Fitting a minibinder to the strand edge of an Sm-like protein

The chemical problem at this site on a putative snRNP Sm-like protein was how to cover an exposed beta strand and the mixed surface around it. A strand edge offers backbone hydrogen bonds to a partner that can line up with it. Here it was flanked by hydrophobic groups, which favor burial, and by charged residues on loops, which are comfortable in water.

Target sequence: MASGIERPLDLLNQSKGKEVLVQLKGDKQYVGTLVAFDIHINVVLDNAKEMVEGEIKKNIGLTFVRGDTIIYISPASTSVEK

Starting binder, 71 residues: SLKIIKYNLKPINDKEAEFSYILDNGKEYSVIFPAPGEGPIFFYHYAKDGKLYLKVWDVKNDKWKEIELPQ

The two are predicted to dock like this:
């Protein structure tokens, strides 16, 4: 079992305090520090930036993201786009 | 050894998603897998014994599903 990843929330626990890429519906991405999440995969990002087509469009700062808008969350260190 | 340096994951319809990736030798690949559109897709990739794998959470069966990735 890879580093205590038995369930999806374990993956998120390992990402707390780290920069993550959040892929949203509608081809929008946020990149920011994962501060908090809940069992519905609502997340709070700090120092968040909105990216569209690989380009930073906005600096958002601290933001809440609803789980129902999220396609996936991945570590930014190996992410597809900045 | 070959490593994934860039990847993306995209739902392509209500039943399937595509995982696309670029290896450090510059070659590009993709795989399509079942992913009913219910909430976020949880996944991670890893290498073992010279092979590349994608693990995707299967919500219906409450377990991880493993897919060997082309290279």
């Amino acid at each position: 079992m890879a580093s205590g990843i038995e369930r999806p929330l374990d993956l998120l626990n390992q990402s707390k305090g780290k920069e993550v890429l959040v892929q949203l519906k509608g081809d929008k991405q946020y990149v920011g520090t994962l501060v908090a999440f809940d069992i519905h995969i609502n997340v709070v990002l700090d120092n968040a930036k909105e990216m569209v087509e690989g380009e930073i469009k906005k600096n958002i700062g601290l933001t809440f993201v609803r789980g129902d808008t999220i396609i996936y969350i991945s570590p930014a260190s190996t992410s597809v786009e900045k | 050894s070959l490593k994934i340096i860039k990847y993306n994951l995209k739902p392509i319809n209500d039943k399937e998603a595509e995982f696309s990736y670029i290896l450090d030798n510059g070659k590009e690949y993709s795989v399509i897998f079942p992913a009913p559109g219910e909430g976020p897709i949880f996944f991670y990739h890893y290498a073992k014994d010279g092979k590349l794998y994608l693990k995707v959470w299967d919500v219906k069966n409450d377990k991880w599903k493993e897919i060997e990735l082309p290279q």

All structures and outcomes here were computed, with the effect of each mutation inferred from a model and never measured.

At the start, the binder's fourth strand paired with target Ile71 and reached toward the helical Pro8 and Leu11, while its first strand lay across target Tyr72. Each design carried one mutation on the template, meaning the best binder so far, and was compared with it. Mutated positions always belong to the binder.

The first design put valine in place of Lys6, with no net effect on predicted binding. The lysine, on the first strand, had formed a salt bridge with target Glu81, while valine found no lasting partner. An exposed ion pair competes with water, which may be why this one was dispensable.

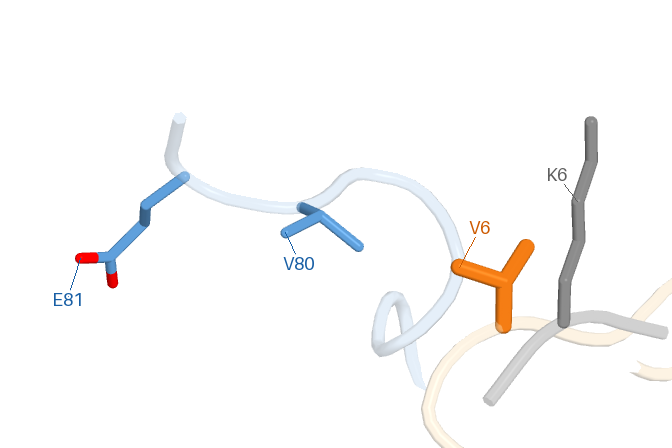
Valine (orange) in place of binder Lys6 (gray), with target Val80 and Glu81 in blue. Dashes in these pictures mark polar contacts in a single prediction; the discussion ignores those that don't recur across predictions.

With valine in place of the neighboring Tyr7, predicted affinity held steady. Tyrosine had rested against target Ser74, Thr78 and Val80, whereas valine only grazed Thr78. Binder Trp64 picked up target Glu6, and binder Tyr44 lost target Ala2. The tyrosine's contacts apparently added little, and the template stayed.

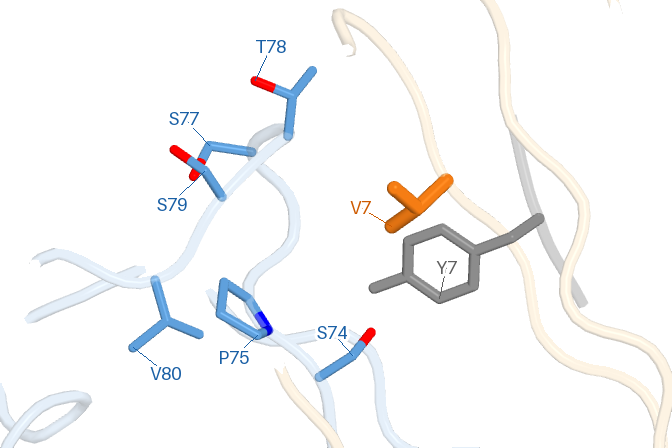
Valine in place of Tyr7, beside target Ser74, Thr78 and Val80.

The variant with glycine in place of Phe43, on the fourth strand, was predicted to lose affinity. The ring had lain against target Tyr72. Without it the binder shifted, and glycine made backbone hydrogen bonds to target Ile73 and Ser74. Binder Tyr7 found target Leu21, Gln29 and Tyr72, but binder Asn8 lost its hydrogen bond to Tyr72. The new contacts seemingly could not repay the loss of aromatic packing.

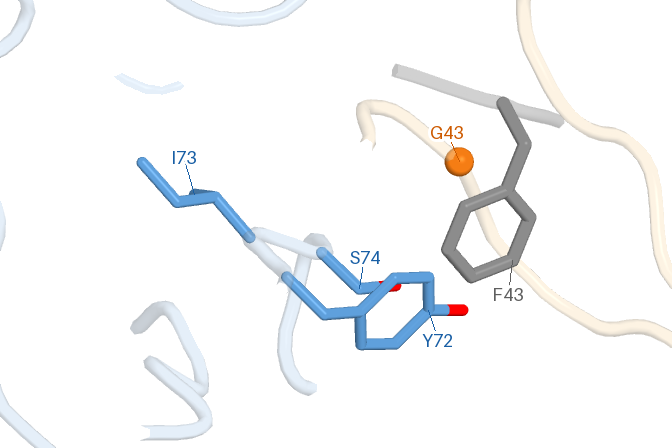
Glycine in place of Phe43, with target Tyr72, Ile73 and Ser74.

Tyrosine in place of Phe43 was likely a setback as well. The model could not place this binder with confidence, so there were no new contacts to read. Tyrosine adds only a hydroxyl, and perhaps the space beside target Tyr72 had no room or partner for it. Phe43 was kept.

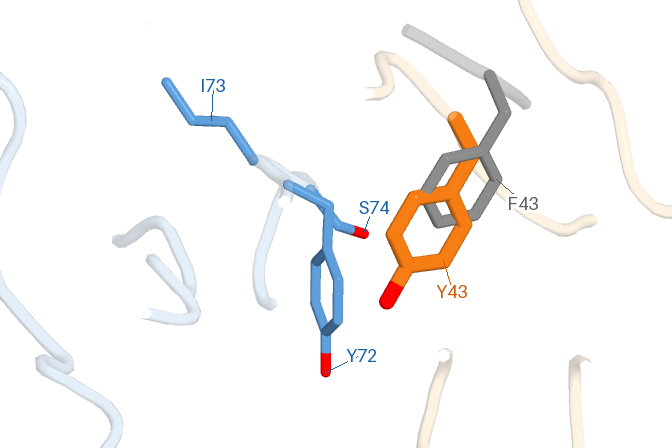
Tyrosine in place of Phe43, with target Tyr72, Ile73 and Ser74.

With phenylalanine in place of Pro11, the binder was expected to bind as before. Both residues leaned on target Ile71 from the first strand. The larger ring reached nothing further, suggesting that a modest nonpolar surface was enough there.

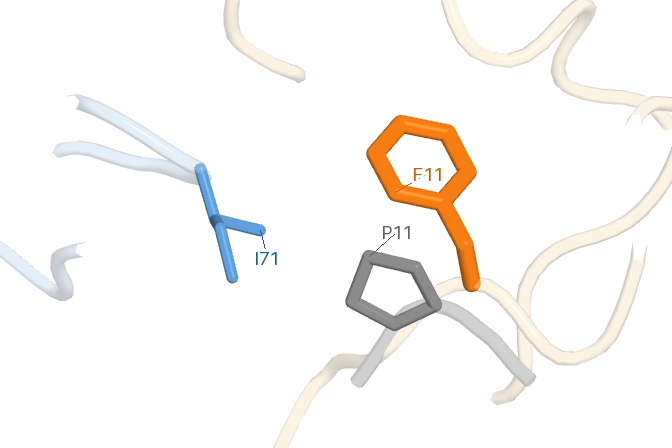
Phenylalanine in place of Pro11, next to target Ile71.

Isoleucine in place of Phe42, on the fourth strand, left predicted binding unchanged. Phenylalanine had touched target Pro8, Leu12 and Ile41, and isoleucine kept all but Leu12. The binder moved, bringing its Tyr7 to target Leu21 and the backbone of Pro75, and its own Ile41 onto target Tyr72. Gains and losses may have cancelled, and the mutation was not retained.

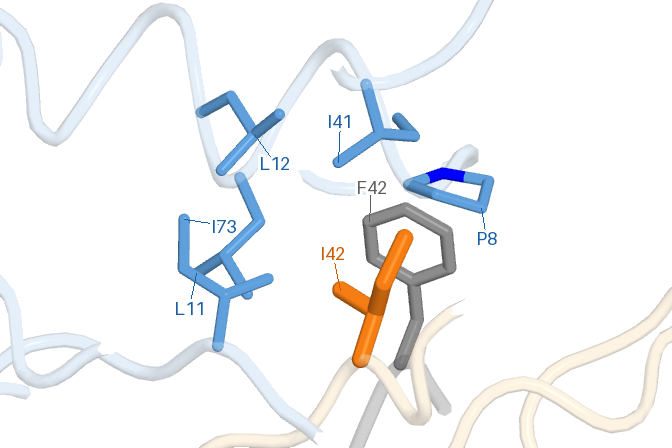
Isoleucine in place of Phe42, among target Pro8, Leu12 and Ile41.

Putting threonine in place of Tyr44, further along that strand, had no net effect on modelled binding. Tyrosine had covered target Ala2, Ile5 and Leu11. Threonine held none of them, and binder Trp64 also let go of target Ile5. At this stage, a small neutral residue could evidently stand in for the ring.

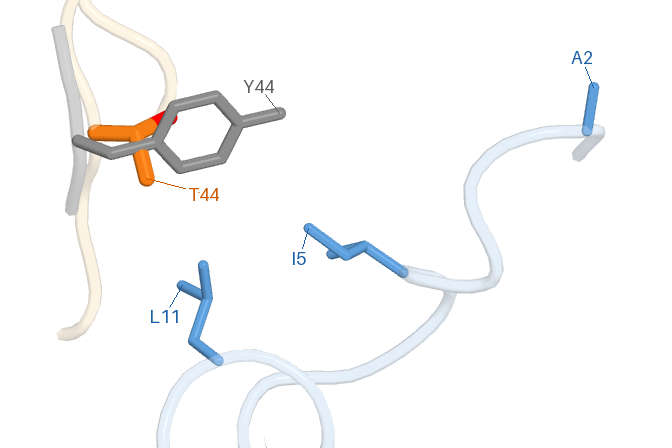
Threonine in place of Tyr44, with target Ala2, Ile5 and Leu11.

With phenylalanine in place of Tyr7, predicted affinity rose. The binder shifted, and the ring left target Ser74, Thr78 and Val80 for Leu21. Binder Phe43 gained target Ser74, binder His45 gained target Thr78, and binder Trp64 hydrogen-bonded to the backbone of target Ile5. Removing the hydroxyl plausibly let the ring settle against a hydrophobic leucine. This design became the template.

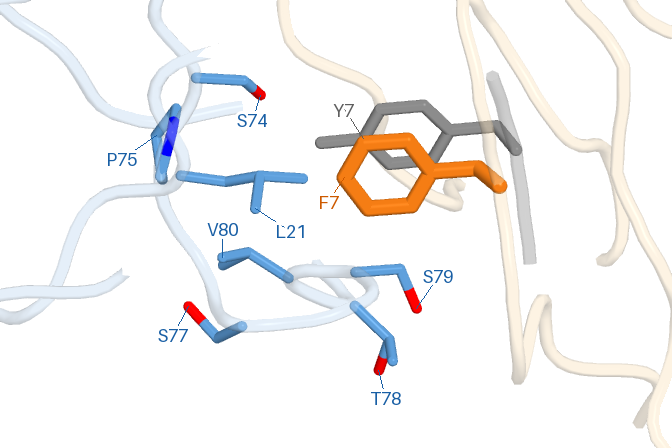
Phenylalanine in place of Tyr7, with target Leu21, Ser74, Thr78 and Val80.

The variant with arginine in place of Tyr44 was expected to lose affinity. Tyrosine had been lying on target Ile5 and Leu11. Arginine kept Ile5, reached Pro75 and formed a salt bridge with Glu81, while binder Ile41 added backbone pairing with target Ile73. That looked attractive, but Leu11 was lost, and a charge beside this nonpolar patch may have cost more than the ion pair returned.

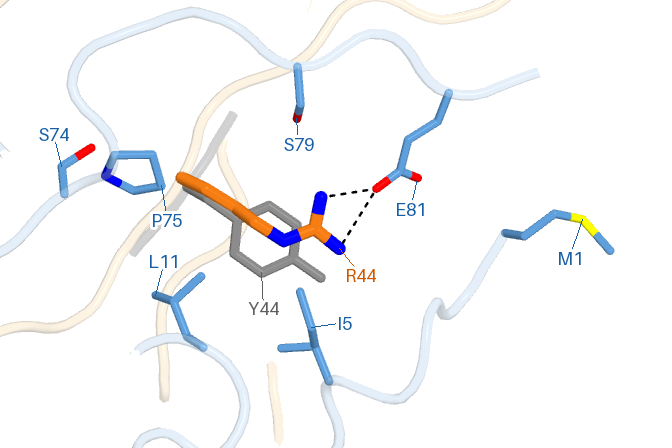
Arginine in place of Tyr44, with target Ile5, Leu11, Pro75 and Glu81.

Glutamine in place of Asp49 was likely a wash. Neither side chain made lasting contact with the target from this loop, so removing the charge had nothing obvious to act on.

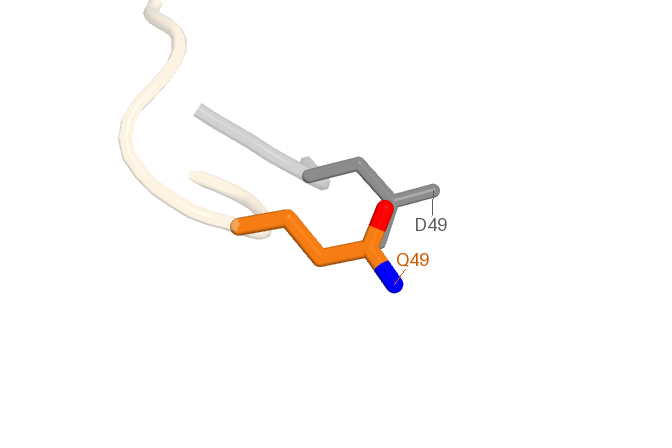
Glutamine in place of Asp49, with no target residue near enough to show.

With methionine in place of the binder's Ile5, predicted binding was much as before. This first-strand position had no persistent partner with either residue, and the longer, more flexible chain brought no apparent benefit.

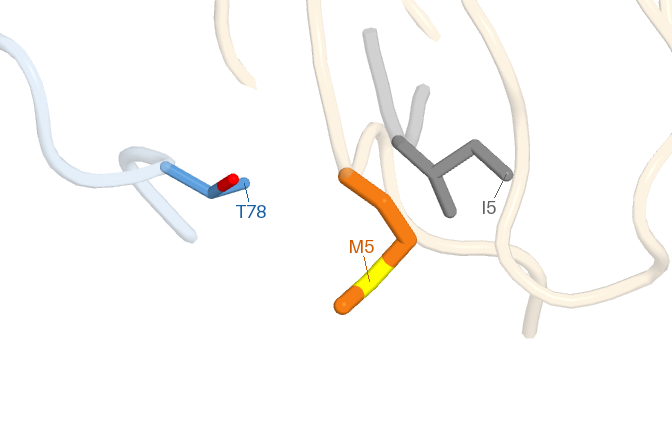
Methionine in place of binder Ile5, near target Thr78.

Glycine in place of Asp62, on the sixth strand, left computed binding unchanged. It removed a salt bridge to target Arg7 and supplied nothing in exchange. As with Lys6, the ion pair seemed to carry little weight, and the template stayed the same.

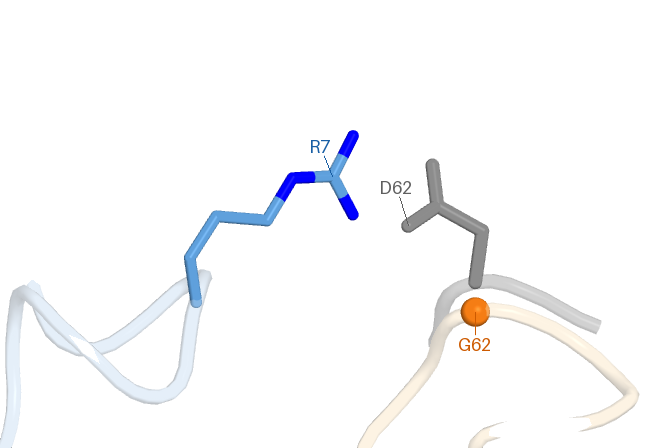
Glycine in place of Asp62, beside target Arg7.

Aspartate in place of Tyr44 brought a large impairment in predicted binding. The packing on target Ile5 and Leu11 gave way to a complex that could not be modelled reliably. A short carboxylate is costly to strip of water, and it might also have been repelled by target Glu81. Since neutral threonine had been tolerated on the earlier template and both charges were penalized, charge looked a likelier culprit than size.

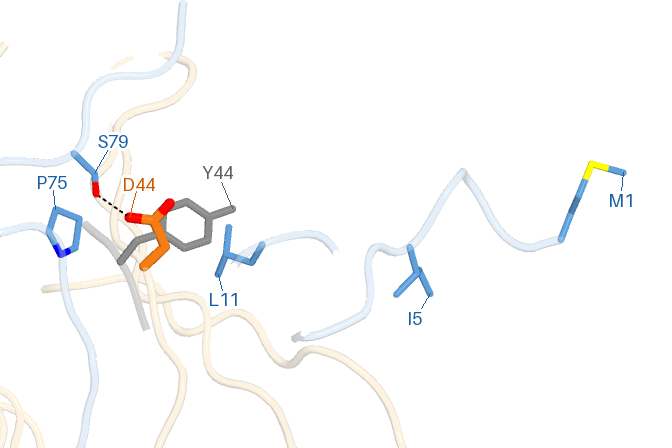
Aspartate in place of Tyr44, with target Ile5, Leu11 and Pro75.

With isoleucine in place of Phe7, predicted affinity fell. The contact with target Leu21 disappeared, and isoleucine only brushed Ser74. Like valine earlier, this branched residue probably lacked the reach of the ring, so hydrophobicity alone did not preserve the gain.

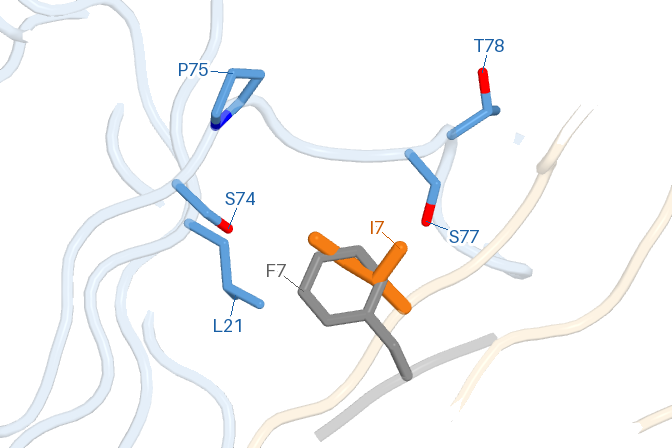
Isoleucine in place of Phe7, with target Leu21 and Ser74.

The variant with isoleucine in place of Leu9, on the first strand, was also predicted to lose affinity. Both isomers touched target Tyr72, but binder Trp64 lost its hydrogen bond to the backbone of target Ile5. Branching close to the backbone may have fitted poorly against the tyrosine, though the contacts did not show this.

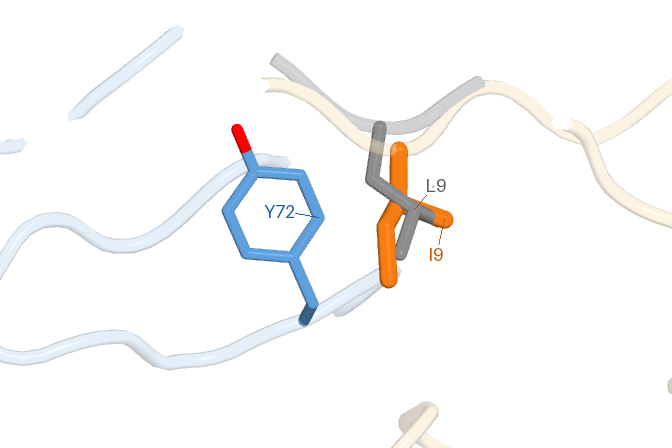
Isoleucine in place of Leu9, against target Tyr72.

Alanine in place of Leu9 was likely an improvement. Its methyl group still met target Tyr72, and binder Asn8 now packed there too, although binder Phe43 lost its packing on target Ser74. The same Trp64 hydrogen bond vanished again, so its loss was a poor explanation for the isoleucine result. More plausibly, a small residue let the strand sit closer to Tyr72. Ala9 joined Phe7 in the template.

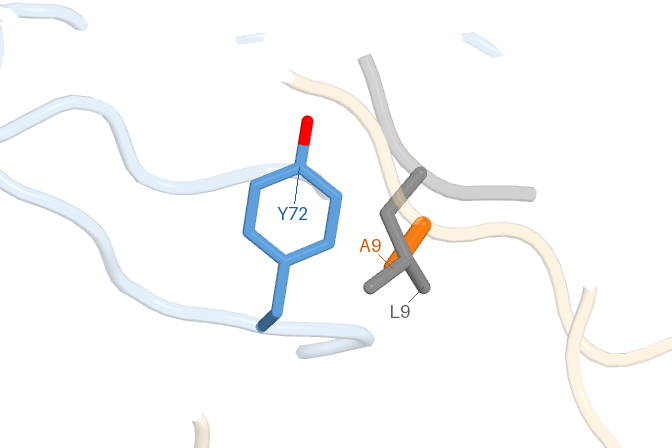
Alanine in place of Leu9, against target Tyr72.

With serine in place of Asp24, the binder was predicted to bind more tightly. Neither residue at this loop position engaged the target. Elsewhere, binder Phe7 settled on target Leu21 and Ser74, and the backbone of binder Phe43 hydrogen-bonded to Ser74, while binder Asn8 gave up its packing on Tyr72. The effect was presumably indirect, and the contacts did not reveal its cause. Ser24 was carried forward.

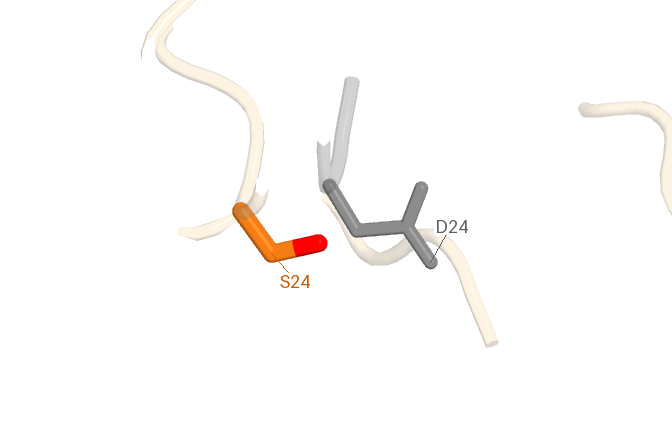
Serine in place of Asp24, with no target residue near enough to show.

Leucine in place of Phe42 strengthened predicted binding. It kept target Pro8 but gave up target Leu12 and Ile41. In return, the binder's Ile41 packed on target Tyr72 and its Phe43 paired backbone to backbone with target Ile73. A slimmer side chain may have let the strands close up. Isoleucine had only broken even, so shape or the intervening mutations probably mattered too. Leu42 entered the template.

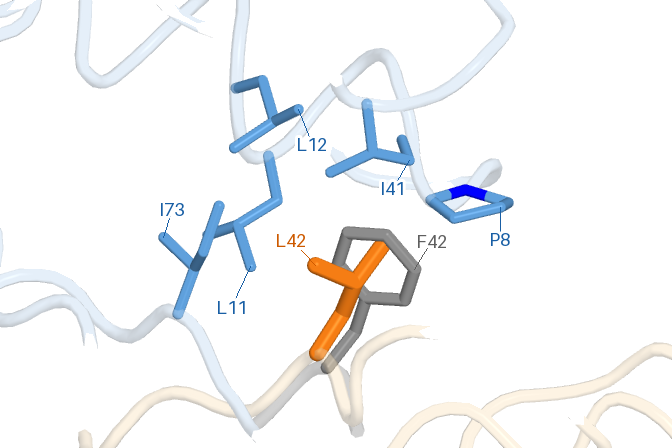
Leucine in place of Phe42, among target Pro8, Leu12 and Ile41.

Leucine in place of Phe7 brought a severe impairment in modelled binding. The ring had packed on target Leu21 and Ser74, whereas leucine only skimmed Leu21 and Tyr72. Backbone hydrogen bonds also disappeared, from binder His45 to target Ser79 and from binder Ala47 to target Ser79 and Glu81. The flat ring may have helped to position the binder for that extended pairing, so Phe7 stayed.

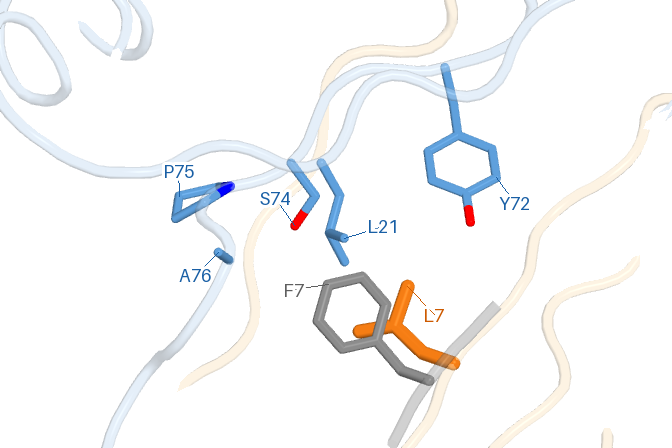
Leucine in place of Phe7, with target Leu21, Tyr72 and Ser74.

The best design overall combined Phe7, Ala9, Ser24 and Leu42. It was predicted to bind far better than the starting binder, with a confidently modelled interface.

Final sequence: SLKIIKFNAKPINDKEAEFSYILSNGKEYSVIFPAPGEGPILFYHYAKDGKLYLKVWDVKNDKWKEIELPQ

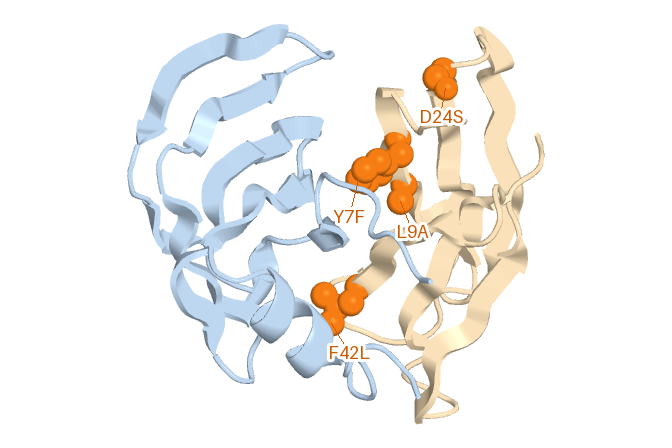
The final complex, with the target in pale blue, the binder in pale orange and the mutated side chains as orange spheres.

For this target, the predictions favored a long run of backbone pairing, with binder Ile41 and Phe43 against target Ile71 and Ile73, and binder His45 and Ala47 against target Ser79 and Glu81. Around it they favored phenylalanine at binder position 7, facing target Leu21 and Ser74, and at position 43, facing Tyr72. Small alanine was preferred at position 9, leucine at 42 against target Pro8, and an uncharged residue at 44 beside target Ile5 and Leu11. Serine was favored at 24 for unclear reasons. Binder Trp57 and Trp64 covered the region around target Arg7 and Pro8, but were never varied.

The predictions argued against charge at binder position 44, glycine or tyrosine at 43, isoleucine at 9, and trading the phenylalanine at 7 for an aliphatic chain. They gave little credit to the salt bridges from positions 6 and 62, and generally preferred nonpolar side chains of the right size and shape beside the paired strands.